# Variants of a minibinder against an Anaerostipes HMA domain-containing protein

The target is an HMA domain-containing protein from Anaerostipes.

Target sequence: MTVLKAEDMMCDHCVDRIKNGLEDADIDAEVDLGDKTVKIEGGDEVVEKAKEILEDLGFLAEEI

Starting binder sequence: SWRRLVREMRPALERIIEEAFANGEAGQPALIIDRMKLEINSYIRLVKREYPGLSKAELRRILRRMRDVFIAAVLRFRRLAAQ

Predicted starting complex, target first:
Amino acid sequence: MTVLKAEDMMCDHCVDRIKNGLEDADIDAEVDLGDKTVKIEGGDEVVEKAKEILEDLGFLAEEI
Amino acid sequence: SWRRLVREMRPALERIIEEAFANGEAGQPALIIDRMKLEINSYIRLVKREYPGLSKAELRRILRRMRDVFIAAVLRFRRLAAQ
């Protein structure tokens, strides 16, 4: 499980868009607004795809 | 250059904040923050369209600058809304 930090996840709509975008790509993820994290199930290829999806939605996600 | 687009983002976000107060919507912070994020998304699309040869690393550096501008604008909005 890889933890991504998205400092610009700052509202409930942000969480919804992230969840929907990852779900549409069949990526298993846990999104938390409180600590601004996205926890991704999968290998490096899945994590890179998740980062690209988040970037298309306007969120810069960095591994921590 | 793409730096111009980042530079133009700040007044675009400040305009969203100003309009929120003028329209009586500053009490809906999730709505206003969402509008600011959508505005940034439009600038990200412009960067990708105007500069299609950027590497992933270059694009991520630009996104970091845009993120910093966005976070500063959100913090300013919250401060003004708390007055």

The structures and binding effects described here all come from computation, not from measurement.

## D34H + K56A

Were the binder to take on D34H + K56A, the predicted result would be a large loss of binding. In the starting design, binder D34 on helix 2 lies against target H13 and pairs with R17, while binder K56 on helix 3 pairs with target E48 and E52. The variant cannot be placed reliably on the target. Losing complementary charge at both sites is a plausible cause, and the starting design remains the running best.

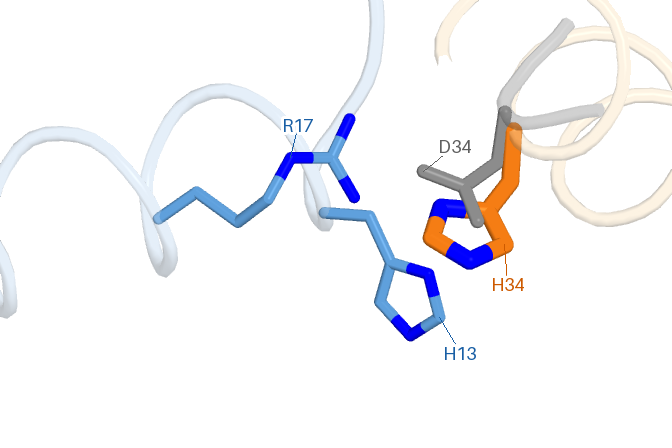
D34H overlaid on the earlier pose, with the old side chain gray, the new one orange, and target H13 and R17 blue. Each close-up shows one of several predicted models, with close polar atoms joined by dashes; the description keeps to bonds found in a majority of the models.

## K37H

The K37H variant shows greatly improved predicted binding. Binder K37, on helix 2, forms a salt bridge with target D8, hydrogen-bonds to the G58 backbone and contacts F59. Histidine instead bonds to the backbone of target D8 and rests against D8, C14 and F59. A compact ring that can both pack and hydrogen-bond may suit this partly nonpolar site better than a flexible, charged chain. This design becomes the running best.

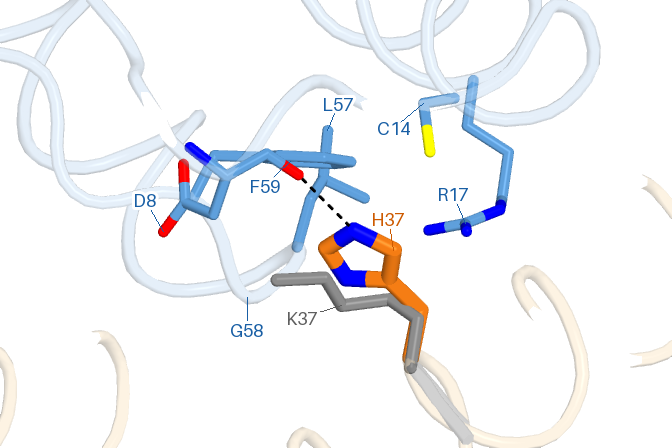
K37H among target D8, C14, G58 and F59.

## H37V + N41H

The predicted verdict on H37V + N41H is a major setback. Valine removes the binder's H37 ring, and the second replacement alters N41, one turn along helix 2, which hydrogen-bonds to the backbone of target L57 and G58. No dependable complex emerges. Valine's inability to form side-chain hydrogen bonds may contribute, but the two effects cannot be separated.

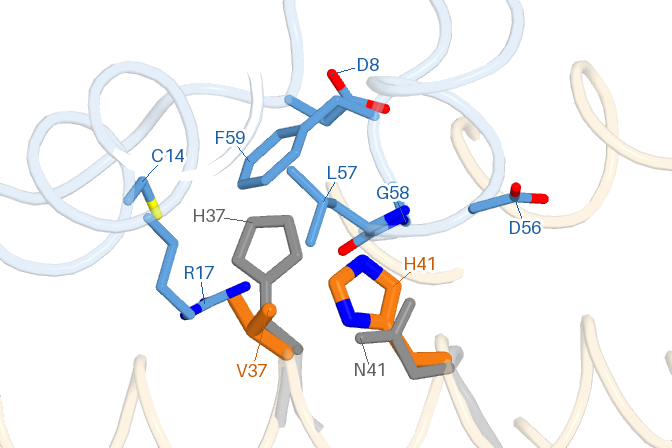
H37V + N41H overlaid on the earlier pose, near target D8, C14, L57, G58 and F59.

## L31T + L75F

Predicted binding under L31T + L75F is severely impaired. Binder L31, on helix 2, has no persistent target contact, and L75, on helix 3, only grazes target M10. Neither new residue engages the target, and binder L63 loses its contact with target L60. These small shifts do not explain so large a loss.

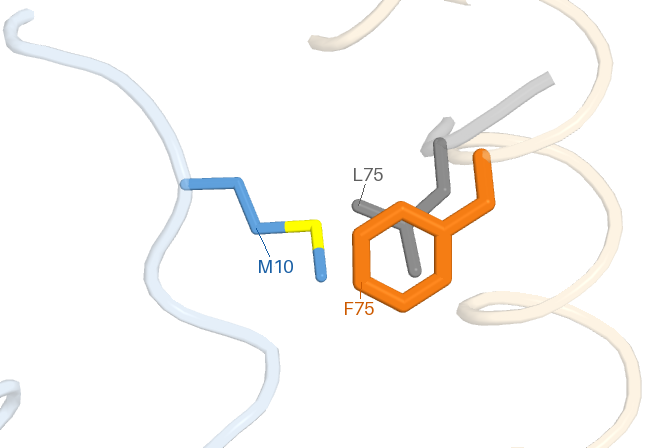
L75F near target M10.

## A30Q + R78F

With A30Q + R78F, the binder would be expected to bind less well. On helix 2, glutamine reaches target C11, which alanine only brushes. On helix 3, phenylalanine gives up the faint contact of binder R78 with target M10. The contacts offer no clear cause, although an aromatic ring left without a partner may be unfavorable.

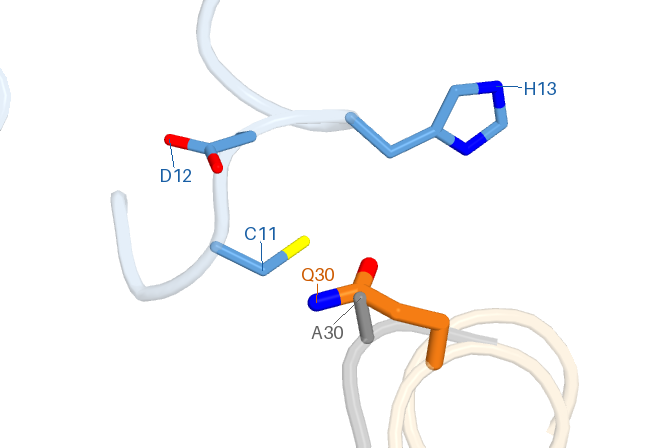
A30Q beside target C11, D12 and H13.

## N41W + K56N

The N41W + K56N variant shows sharply reduced binding in the model. Tryptophan exchanges the bonds to target L57 and G58 for packing on L57 and a bond to the D56 backbone. Binder H37 moves its backbone bond from target D8 to G58. Meanwhile, binder N56 makes no lasting contact where lysine pairs with target E48 and E52. Either the lost charge or the bulky indole could be responsible.

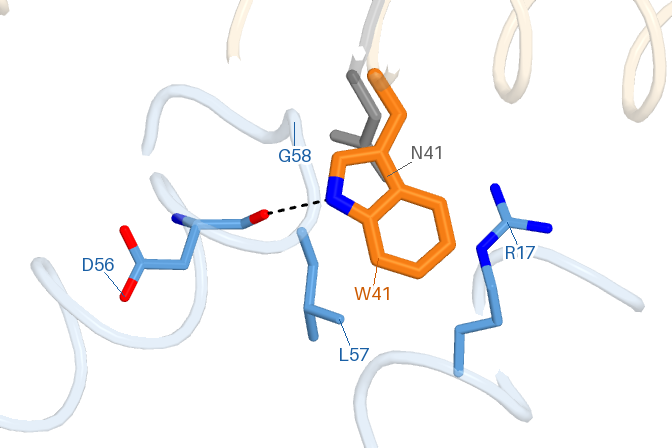
N41W with target R17, D56, L57 and G58.

## N41L + F70Y

In summary, N41L + F70Y is a large predicted improvement. Binder L41 trades backbone hydrogen bonds for nonpolar contact with target L57, while Y70, on helix 3, keeps the ring contacts with target D8 and M10. Binder I33 now reaches target M10, and binder H37 shifts toward target G58, giving up its D8 bond and C14 contact. Better hydrophobic packing may underlie the gain, though neither replacement is tested alone. Both join K37H in the running best.

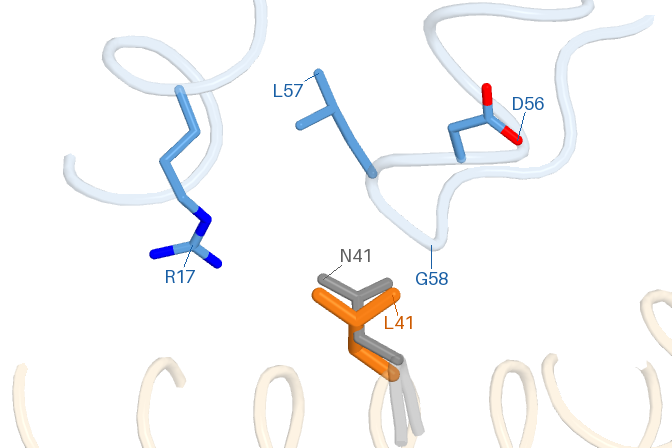
N41L with target R17, D56, L57 and G58.

## L63Y

Modelled binding under L63Y is strongly impaired. Binder L63, on helix 3, sits against target E55 and L60. Tyrosine spreads over target G58, F59 and L60, hydrogen-bonding to D8 and to the backbone of G58 and F59. The added contacts do not account for the loss. One possibility is that burying a hydroxyl in this loop costs more than its bonds return.

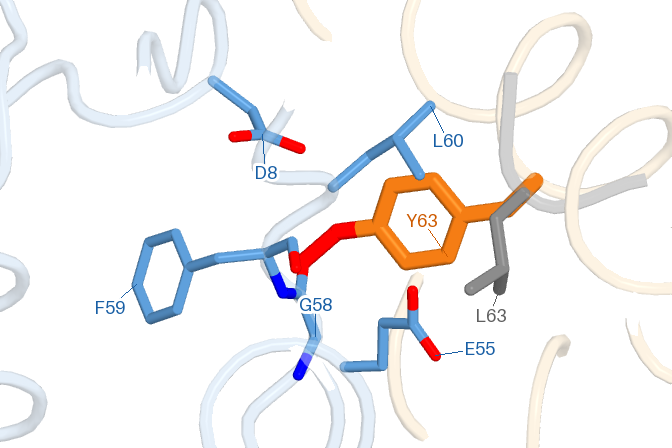
L63Y among target D8, E55, G58, F59 and L60.

## L63Q

Were the binder to adopt L63Q, predicted binding would be about the same. Glutamine keeps the contact with target L60 but not E55. Binder K56 and R60 lose their salt bridges to target E48 and binder I44 leaves target G58, while binder H37 and L38 gain contacts with target C14 and R17, respectively. These shifts may offset one another, and the running best keeps leucine.

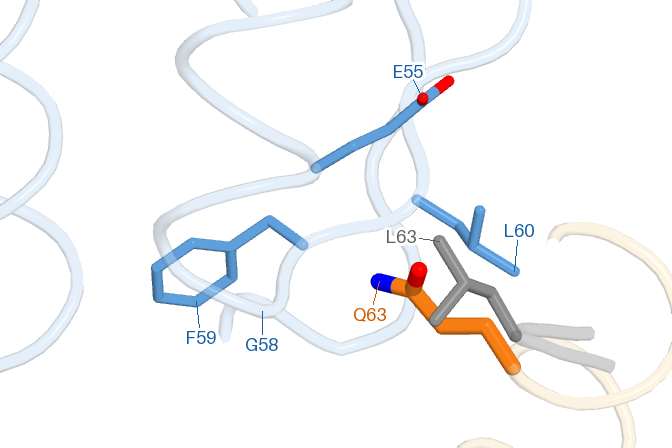
L63Q beside target E55, G58, F59 and L60.

## L38V + Y70N

The L38V + Y70N variant shows reduced predicted binding. Binder position 38, on helix 2, only skims target R17 with either side chain. Asparagine at binder position 70 scarcely reaches target D8 and M10, against which tyrosine packs. Loss of that aromatic surface is the likelier cause, although this design does not isolate it.

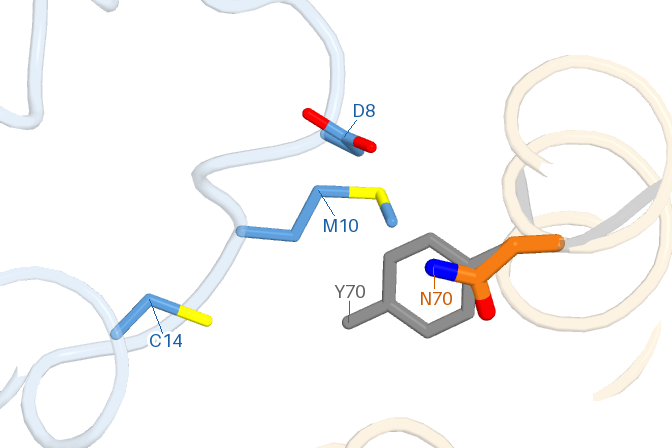
Y70N near target D8, M10 and C14.

## D34I

The computed verdict on D34I is a severe setback. Isoleucine cannot reproduce the salt bridge from binder D34 to target R17, and it puts a nonpolar group where aspartate meets target H13. The model finds no convincing bound arrangement. Together with the earlier design containing D34H, this single replacement suggests that the site needs a negative charge.

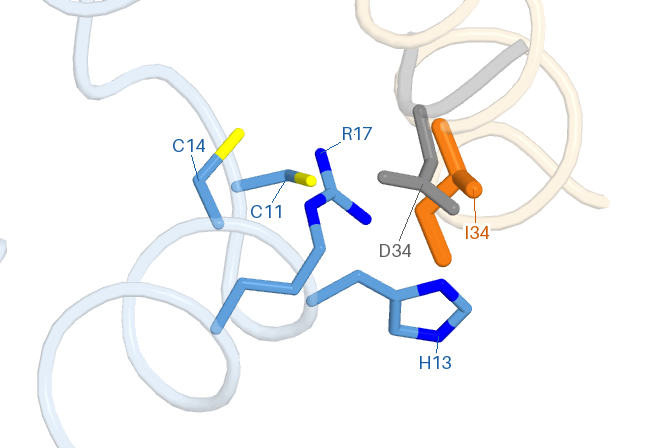
D34I overlaid on the earlier pose, near target C11, H13, C14 and R17.

## R60L

Under R60L, binding is predicted to be greatly impaired. Binder R60, on helix 3, pairs with target E48 and E55 and lies along E55 and L60. Leucine removes an unfavorable approach to target K51, yet the variant has no reliable placement. Attraction to the two glutamates probably outweighs repulsion from the lysine.

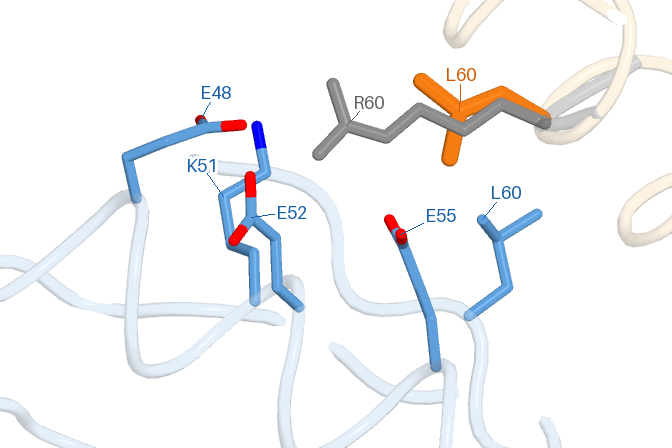
R60L overlaid on the earlier pose, near target E48, K51, E55 and L60.

## R60N + L63V

Taking on R60N + L63V would bring a large predicted loss of binding. Binder N60 holds no stable target contact, and V63 keeps target L60 but loses E55. The salt bridges from binder K48 to target D56 and from binder K56 to target E48 also disappear, though binder A30 gains contact with target C11 and H13. The result fits a need for a long, positive side chain at binder position 60, but valine may contribute.

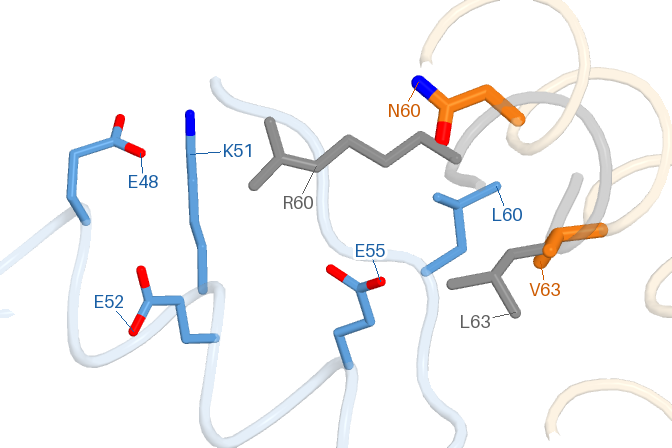
R60N + L63V facing target E48, K51, E55 and L60.

## L31F + R67I

The L31F + R67I variant shows much weaker computed binding. Binder L31 has only a glancing contact with target H13, whereas R67, on helix 3, lies against target D8 and L60 and pairs with E62. No trustworthy complex is obtained. The arginine's larger role makes its loss the more plausible cause, without excluding L31F.

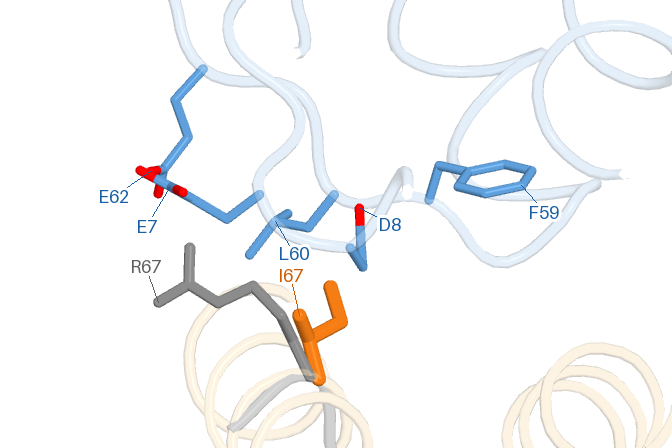
R67I overlaid on the earlier pose, near target D8, L60 and E62.

## A30N + I40K

In summary, A30N + I40K is a predicted improvement. Both replacements fall on helix 2, at positions with little or no previous target contact. Binder N30 rests on target C11 and hydrogen-bonds to D12. Binder K40 pairs with target D8 and bonds to the G58 backbone, as binder K37 does in the starting design. Binder H37 moves its bond to the backbone of target L57, and binder L38 settles against target R17. Either new polar residue may supply the gain, and both enter the running best.

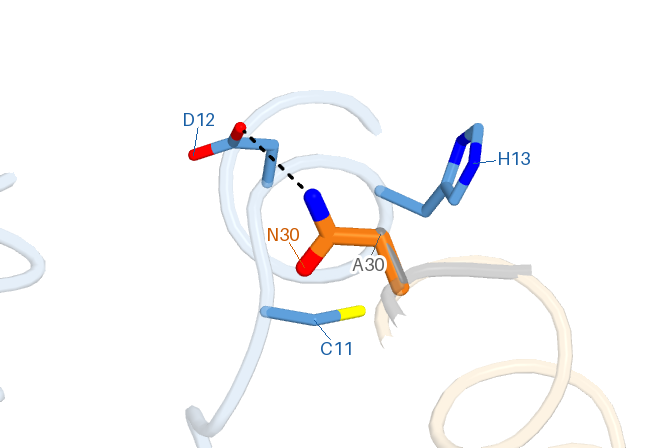
A30N beside target C11, D12 and H13.

## L46R + L63K

Predicted binding under L46R + L63K is impaired. Binder position 46, on helix 2, makes no sustained target contact in either form. Binder K63 forms a salt bridge with target E55, where leucine only packs, and also contacts L60. However, binder I44, K48 and K56 lose their respective contacts with target G58, D56 and E48. The new charge pair may not repay those losses.

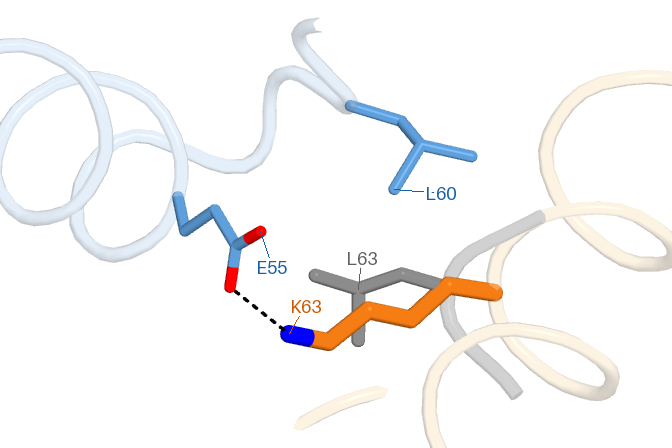
L63K with target E55 and L60.

## I44H + L63F

Were the binder to carry I44H + L63F, essentially no change in binding would be expected. On helix 2, histidine lies against target G58 as isoleucine does. Binder F63 gives up target E55 and only brushes L60, suggesting that close packing here is dispensable and that ring size alone does not explain the L63Y result. Neither replacement is kept.

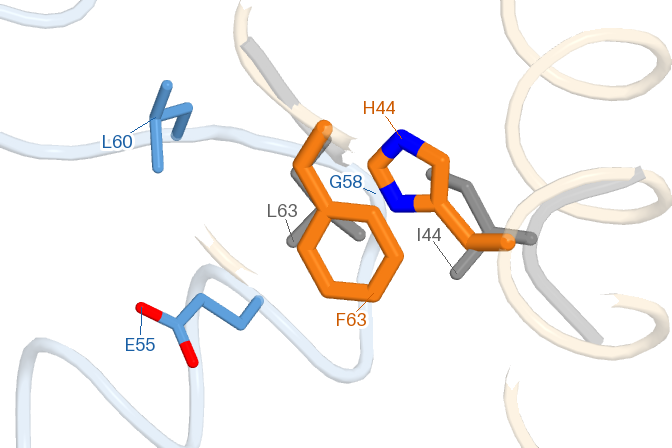
I44H + L63F near target E55, G58 and L60.

## E39V

The E39V variant shows practically unchanged predicted binding. Neither glutamate nor valine at this helix 2 position engages the target, which probably explains the tolerance. Binder N30 adds a bond to the backbone of target D12 without evident benefit, and the running best stands.

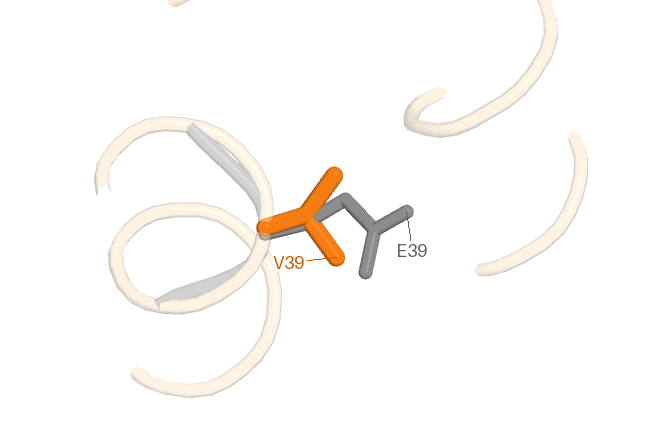
E39V on the binder, with no target residue near enough to show.

## K56Q + L75F

The predicted verdict on K56Q + L75F is a neutral change. Binder Q56 hydrogen-bonds to target E48 and E52 in place of lysine's salt bridges, so a long polar side chain may suffice. Binder F75 rests on target M10, which leucine only grazes. Its tolerance here points toward L31T in the earlier L31T + L75F loss, although the backgrounds differ. Neither replacement is carried forward.

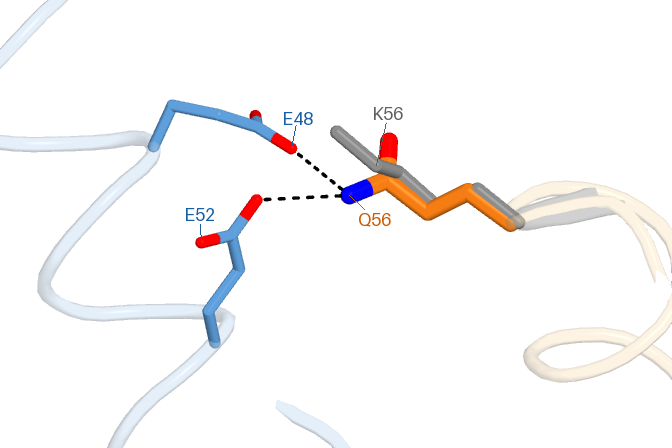
K56Q facing target E48 and E52.

## K37H + N41L + F70Y + A30N + I40K

The best design overall carries these five replacements and is predicted, with a confidently modelled interface, to bind far better than the starting design.

Final binder sequence: SWRRLVREMRPALERIIEEAFANGEAGQPNLIIDRMHLEKLSYIRLVKREYPGLSKAELRRILRRMRDVYIAAVLRFRRLAAQ

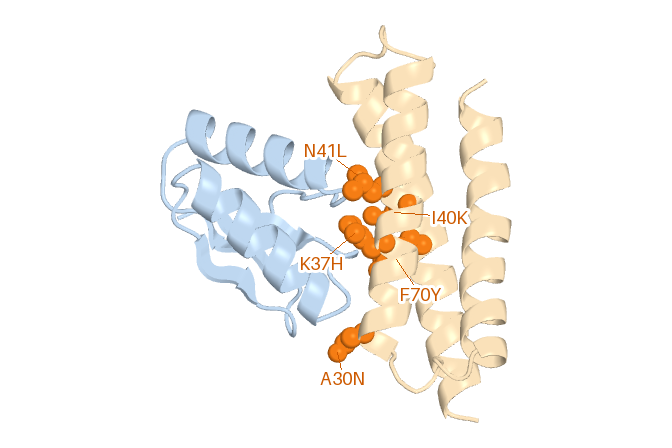
The final complex, with the target pale blue, the binder pale orange and the side chains that differ from the start as orange spheres.

On binder helix 2, the predictions favor an acidic D34 facing target H13 and R17, and histidine at position 37 against target G58 and F59. Single replacements support both choices. Evidence from paired replacements favors a nonpolar L41 against target L57, a small polar N30 beside target C11 and D12, and a positive K40 reaching target D8.

On binder helix 3, the predictions favor long, basic side chains opposite the target's glutamates: most clearly R60 for target E48 and E55, and probably R67 for target E62. Binder position 56 appears to accept lysine or glutamine, both of which reach target E48 and E52. An aromatic residue at binder position 70 seems preferred, joining binder I33, I71 and V74 around target M10.

The predictions argue against hydrophobic replacements for binder D34 or R60 and, less directly, against short side chains at positions 56, 67 and 70. Binder position 63 tolerates some variety, but tyrosine is disfavored despite its extra hydrogen bonds, so added contacts alone are a poor guide to predicted binding.